The target was an Ig-like domain-containing protein from Thalassovita.

Target sequence: MDCECTNEENKLNTFLKCLVVGAVAALPTVSQAAKTKAPIEMHCKVKGAEPGDWISPDILVQWTPGSNNAKVYDLVIDHFFGEPIDAKVIRDDKKILSVDWVLRNIREPDGFTVDVFTYNLRFNKRTQKATFNARPNDFLNTFGGRGTCVEVSE

Starting nanobody, numbered sequentially rather than by an antibody scheme: QVQLVESGGGSVQAGGSLRLSCAASGNIRSIKIGGWFRQAPGKEREGVAALLVAMGSSYYADSVKGRFTVSLDNAKNTVYLQMNSLKPEDTALYYCAAEDNLIFDDLLDEEDFNYWGQGTQVTVSA

Modelled complex:
């Protein structure tokens, strides 16, 4: 039976229980081409983060160097969208990767709503250290996280 | 809950190929990570390959890179492991694994997987 995404005191813990209902119907075929540059995928671990947090303990970022576009996937994104979302590469130079993404029209059955929830990753390529910031539009709250990212082998 | 059933094991001579299948049933929409593990006699179970389902990304142990390929057939809810250029050291009991969470340390670490098949034997003779 479908998971009910409502009614729990910890929004992200309720959130995770609702992941069971997620639609993973259309899975991409793994594509490999020797003559095209493959995307780089990073796995970021956010120190001290819990599954119920707006900045997830595990965040996946995939991008192709030279492209302005990336993909991001984490527990929050899975809960609301069920699949990776597009992100914008703000900076990609020798020292820094910076990526922005936006969660739009966040609605919880308990009445919590955010029209625009803006996220930023800043990743130091030399130290492997990362910072994350998240800001719901029209709220004074901001959420921050620190961690490390590593390229996933392949 | 999720149930996994492997098939396709058997005996083959070195240099040969086999394709293992892992059919998933139950709450298959919850699966985020698929994995293949193996255990040779007298050895610890080790990760062989993994698939991040929604990202379409695949990962391999160094010992099998370039020889093994993991793939997903969405229409059949089945994950495959294509094993080419098989060597006697690939002889093992092969397990399919799945996880319904995106919280993990290492995609080839068995501790990050909660659902397991019963295994299928692969034997590679010299």
């Amino acid at each position: 039976m479908d998971c009910e995404c409502t009614n729990e005191e910890n929004k992200l813990n309720t959130f995770l229980k609702c992941l069971v209902v997620g639609a993973v119907a259309a899975l991409p075929t793994v594509s490999q081409a020797a003559k095209t540059k493959a995307p780089i995928e990073m796995h970021c671990k956010v120190k001290g983060a819990e599954p119920g947090d707006w900045i997830s303990p595990d965040i996946l970022v995939q991008w192709t160097p030279g492209s302005n576009n990336a993909k991001v996937y984490d527990l929050v994104i899975d809960h609301f969208f069920g699949e990776p979302i597009d992100a914008k590469v703000i900076r990609d130079d020798k020292k820094i990767l910076s990526v922005d993404w936006v969660l739009r029209n966040i609605r919880e059955p308990d009445g919590f709503t955010v029209d625009v929830f803006t996220y930023n990753l800043r990743f130091n390529k030399r130290t492997q250290k990362a910072t994350f910031n998240a800001r719901p539009n029209d709220f004074l709250n901001t959420f921050g996280g620190r961690g490390t990212c590593v390229e996933v082998s392949e | 809950q999720v149930q996994l059933v492997e098939s396709g094991g058997g005996s083959v001579q070195a240099g040969g190929s086999l394709r293992l299948s892992c059919a998933a049933s139950g709450n298959i929409r919850s699966i985020k990570i698929g994995g293949w593990f193996r255990q040779a006699p007298g050895k610890e179970r080790e990760g062989v390959a993994a698939l991040l389902v929604a990202m379409g990304s695949s990962y391999y142990a160094d010992s099998v890179k370039g020889r093994f390929t993991v793939s997903l057939d969405n229409a059949k809810n089945t994950v495959y492991l294509q094993m080419n250029s098989l060597k006697p050291e690939d002889t093992a009991l092969y397990y399919c694994a799945a996880e319904d969470n995106l919280i993990f340390d290492d995609l080839l670490d068995e501790e990050d997987f909660n659902y397991w098949g019963q295994g299928t034997q692969v034997t590679v003779s010299a």

All structures and binding outcomes below were predicted computationally, not measured.

With G56->P and I103->L, recognition of the target was predicted to continue essentially unaltered. In CDR2, P56 grazed target Q62, whereas glycine had made no steady contact. In CDR3, L103 kept isoleucine's packing against target P51 and L75 but lost P57. The pose shifted and binder M55 left target L60. The starting design remained the running best.

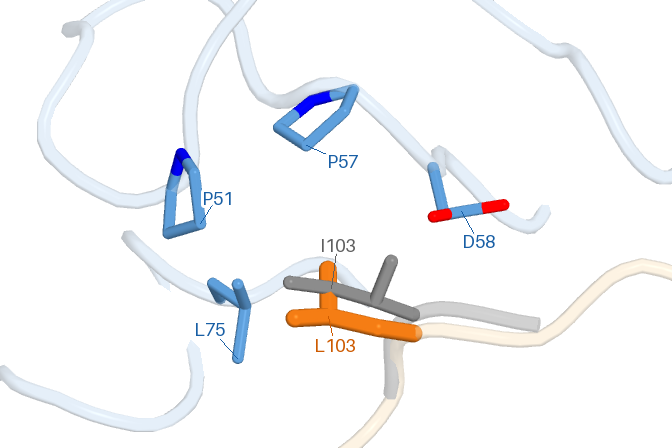
I103->L near target P51, P57, D58 and L75, with the old side chain gray, the new one orange and target residues blue. These views use one predicted model apiece and draw its polar contacts as dashes; the text counts only contacts that most of the models share.

Y59->H in CDR2 gave a likely better binder than the running best. Tyrosine had hydrogen-bonded to target E41 and rested against V152. In a shifted pose, histidine kept V152 and bonded to the target's S153 backbone instead, suggesting that a smaller polar ring suited this loop. The substitution was carried forward.

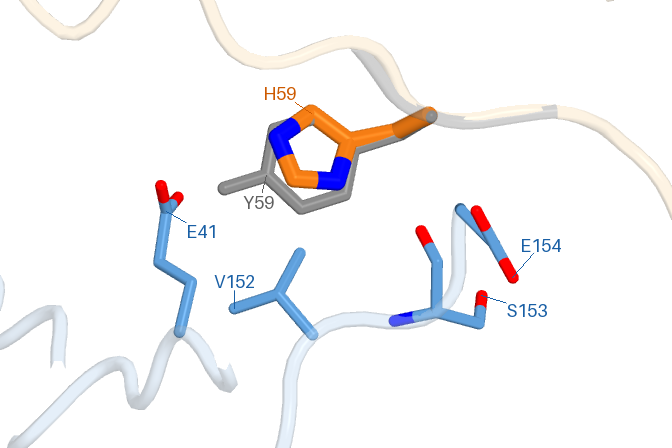
Y59->H near target E41, V152, S153 and E154, with the old binder laid onto the new pose.

The complex bearing K32->Y and G56->Y was likely looser than with the running best. In CDR1, K32 had formed a salt bridge with D78 on a target helix. Tyrosine hydrogen-bonded to D78 and lay against Y73 and L75, while binder Y56 found no steady partner. New contacts elsewhere in the shifted pose may not have repaid the lost charge pair. Both substitutions were dropped.

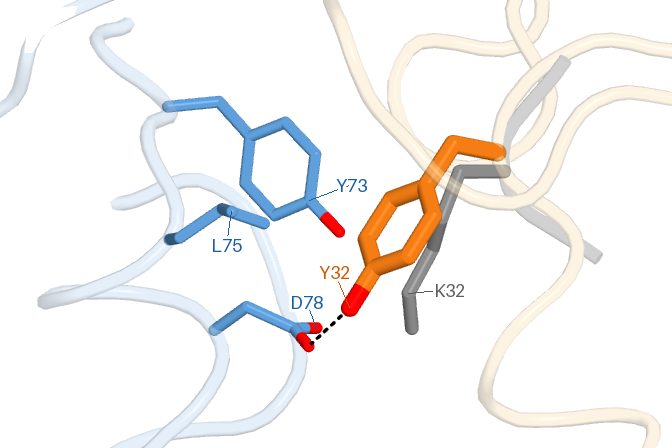
K32->Y beside target Y73, L75 and D78.

When L52->Y was made in CDR2, predicted recognition deteriorated. Leucine had packed against L60 on a target strand, and the variant could not be placed confidently. The larger, hydroxyl-bearing ring may have fitted this nonpolar contact poorly. Leucine was retained.

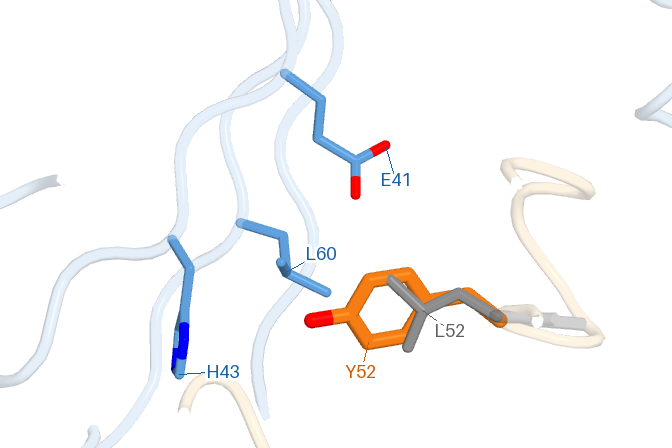
L52->Y near target E41, H43 and L60, with the variant laid onto the earlier pose.

K32->S yielded a binder predicted to be far poorer than the running best. No reliable pose emerged. Short, neutral serine could not reproduce the salt bridge to target D78, which suggested that lysine's charge and reach mattered. Lysine was kept.

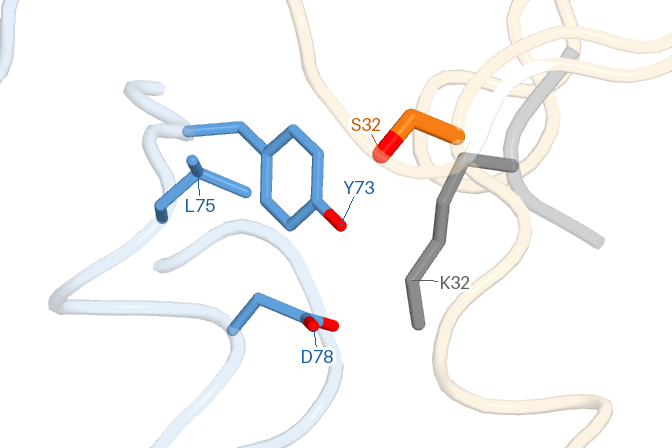
K32->S near target Y73, L75 and D78.

The complex with M55->F and F113->Y was likely far tighter than with the running best. In CDR2, phenylalanine kept methionine's contacts with target L60, Q62, Y73 and P84 and extended to E41, V61 and K71. Position 113 in CDR3 had no steady contact before or after. As the pose shifted, binder K32 met target Y73, binder K65 paired with E154, and binder L102 bonded to H43 through the backbone. A broad ring covering the target's strands offered a plausible explanation, although neither substitution was made alone. Both were carried forward.

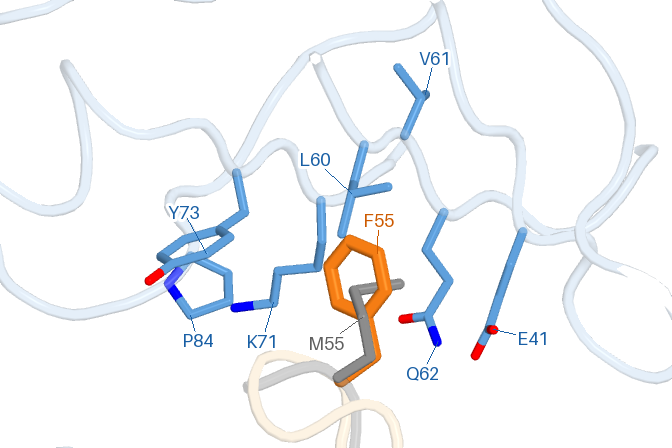
M55->F among target E41, L60, V61, Q62, K71, Y73 and P84, with the old binder laid onto the new pose.

With K32->Q and L102->S, recognition was expected to deteriorate sharply. The modelled pose became uncertain. Glutamine lacked the charge to pair with target D78, and serine lacked the nonpolar bulk that L102 in CDR3 had set against target L60, Y73, D74 and L75. Either loss could have been responsible, and both substitutions were discarded.

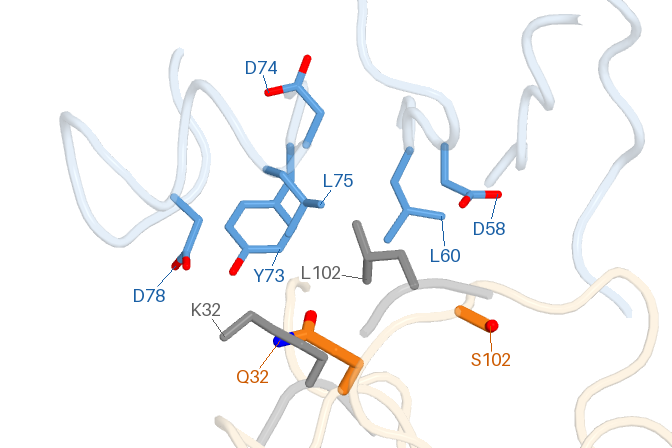
L102->S and K32->Q near target D58, L60, Y73, D74, L75 and D78.

L102->D made a likely far poorer binder than the running best. It gave no dependable pose. A carboxylate was presumably ill suited to leucine's largely hydrophobic site, particularly with target D58 and D74 nearby. Leucine stayed.

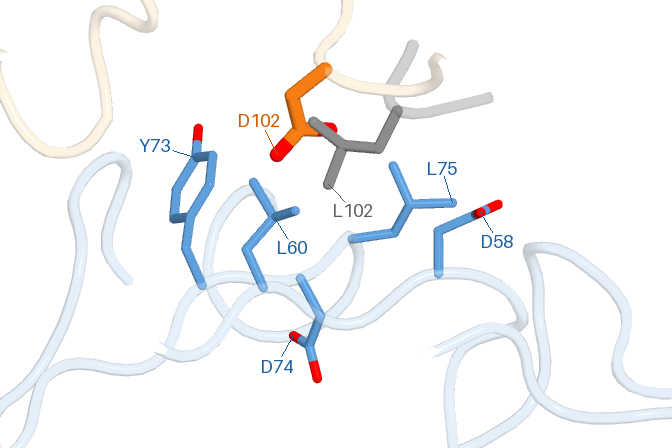
L102->D near target D58, L60, Y73, D74 and L75.

The complex carrying F55->L was likely looser than with the running best. The pose moved, and leucine retained only target L60 and P84 from the ring's broad footprint. Hydrophobicity alone seemed insufficient here, and phenylalanine was kept.

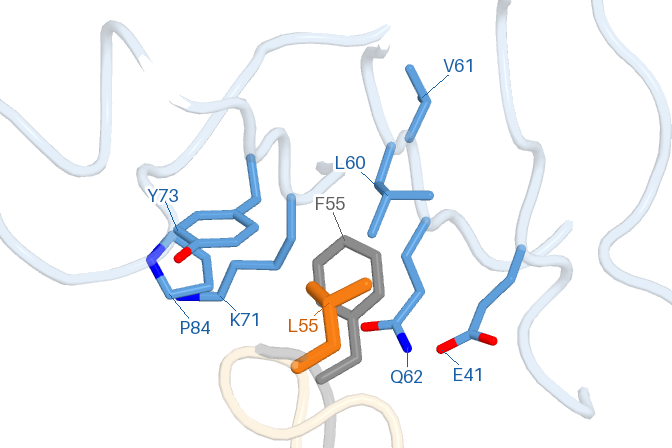
F55->L among target E41, L60, V61, Q62, K71, Y73 and P84.

When L102->F was introduced, predicted recognition deteriorated markedly. Phenylalanine preserved leucine's packing partners and added target D58, but the pose shifted and the backbone hydrogen bond to target H43 disappeared. Taken with the serine and aspartate rounds, this suggested a site needing leucine's size and shape as well as its hydrophobicity. The substitution was dropped.

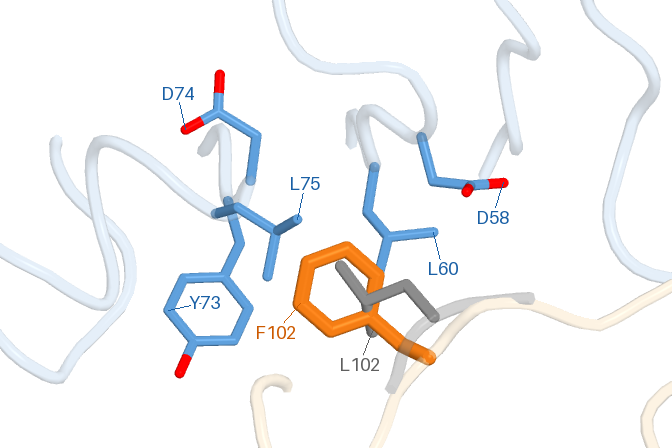
L102->F beside target D58, L60, Y73, D74 and L75.

S57->V with D105->T gave a binder predicted to be much poorer than the running best. In CDR2, valine touched target E41 but could not replace serine's hydrogen bond. In CDR3, threonine forfeited the salt bridge to target K45 and made no steady contact. Binder F55 also lost target V61 and Y73 as the pose changed. Both polar losses plausibly contributed, and neither substitution was kept.

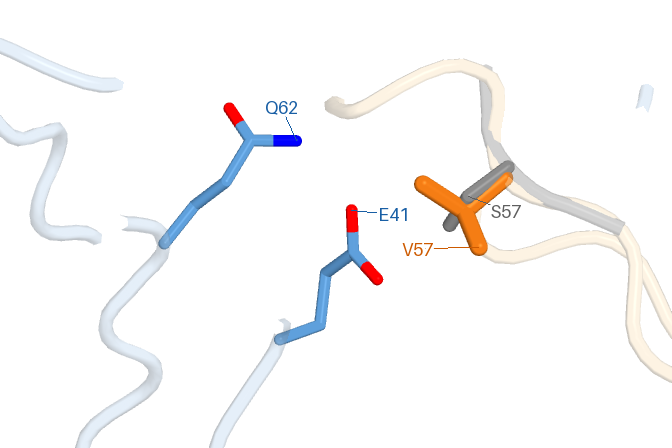
S57->V near target E41 and Q62, with the old binder laid onto the new pose.

The complex bearing I103->E and F104->L in CDR3 was likely far looser than with the running best. Isoleucine had only brushed target D58, and glutamate brought a like charge close to it. L104 kept a backbone hydrogen bond to target H43 but lost the one to K45, along with the ring's packing against H43 and L60. Repulsion and reduced packing could each have contributed, and both substitutions were dropped.

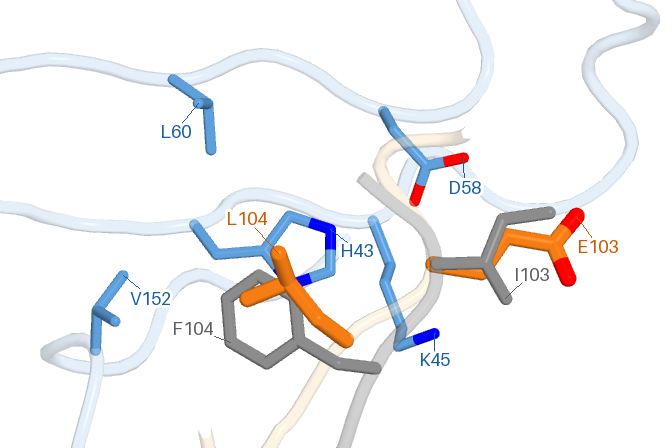
F104->L and I103->E near target H43, K45, D58, L60 and V152.

With I103->T and D106->E in CDR3, recognition was predicted to improve. T103 formed a backbone hydrogen bond to target K45 in place of isoleucine's glancing contact with D58. The longer E106 lay against target E154, whereas aspartate had only skimmed S153. The shifted pose lost the salt bridge from binder K65 to E154 and the contact of binder F104 with L60. The gain could not be assigned to either substitution, and both entered the running best.

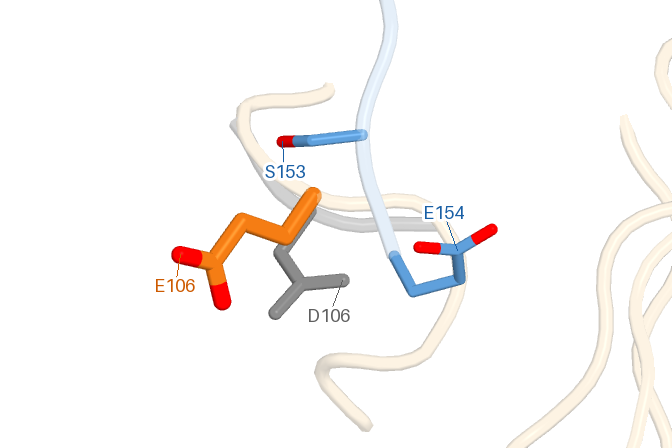
D106->E beside target S153 and E154.

F55->I produced a likely far poorer binder than the running best. Of the ring's target partners, isoleucine held only L60 and Y73, and binder T103 lost its bond to K45. Like leucine, this branched side chain apparently could not cover the surface spanned by a flat ring. Phenylalanine was retained.

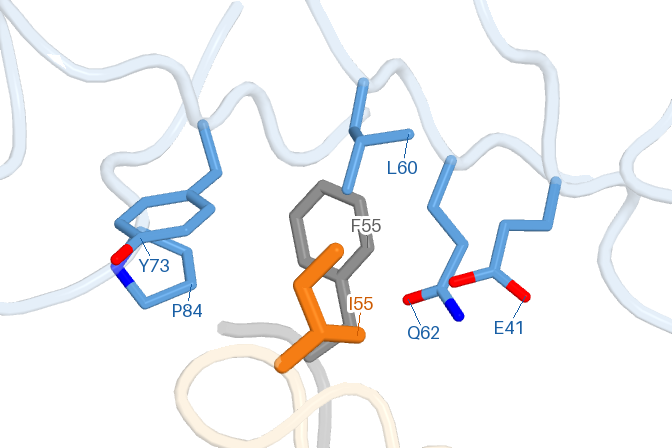
F55->I near target E41, L60, Q62, Y73 and P84, with the old binder laid onto the new pose.

The complex with T103->D and E106->D was likely looser than with the running best. Position 103 kept its backbone bond to target K45, position 106 still touched target E154, and binder K65 regained its salt bridge, so the contacts did not explain the decline. An acid near target D58 may again have been unfavorable. Neither substitution was kept.

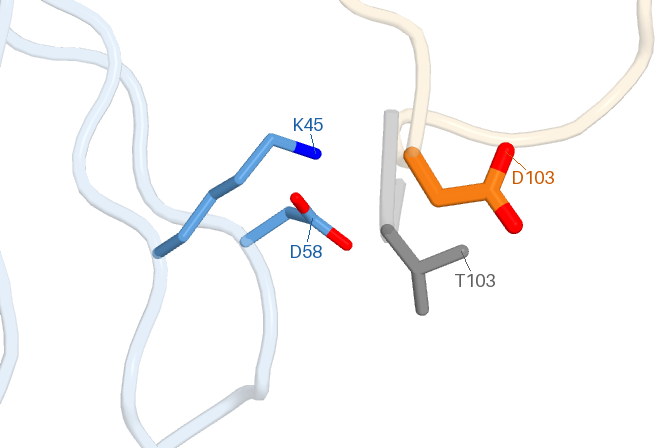
T103->D near target K45 and D58.

When L107->D was made in CDR3, predicted recognition deteriorated greatly. Leucine had rested on target V152 while its backbone bonded to that of S153. The variant had no trustworthy pose, perhaps because aspartate removed a hydrophobic contact and added negative charge near target E154. The running best was unchanged.

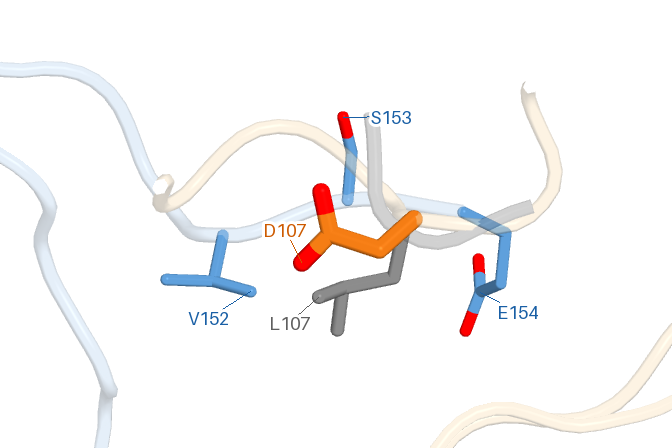
L107->D near target V152, S153 and E154, with the variant laid onto the earlier pose.

The best design overall carried M55->F, Y59->H, I103->T, D106->E and F113->Y. It was predicted to bind far better than the starting nanobody, with a confidently modelled interface.

Final sequence: QVQLVESGGGSVQAGGSLRLSCAASGNIRSIKIGGWFRQAPGKEREGVAALLVAFGSSHYADSVKGRFTVSLDNAKNTVYLQMNSLKPEDTALYYCAAEDNLTFDELLDEEDYNYWGQGTQVTVSA

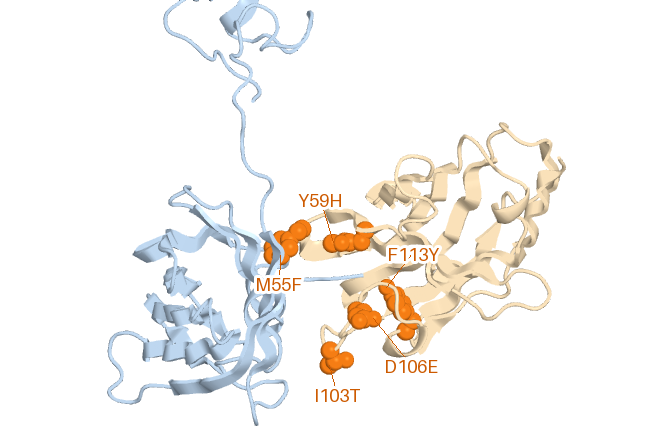
The final complex, with the target pale blue, the binder pale orange and the substituted side chains as orange spheres.

The predictions favored hydrophobic side chains of particular shapes: phenylalanine at binder position 55 across target L60, Q62, Y73 and P84, and leucines at 52 against L60, at 102 against Y73 and L75, and at 107 against V152. They also favored lysine at 32 opposite target D78, and histidine at 59, which in the final model hydrogen-bonded to target E41 and E154. CDR3 made backbone hydrogen bonds to target H43 and K45 through positions 102 to 104, and to S153 and E154 through 107 and 108.

Support came only from paired substitutions for binder S57 bonding to target E41, D105 pairing with K45, F104 resting on H43, and T103 with E106. The predictions disfavored neutral residues at binder position 32, branched aliphatic residues at 55, tyrosine at 52, phenylalanine at 102, and acids at 102, 107 and probably 103, each close to a target carboxylate.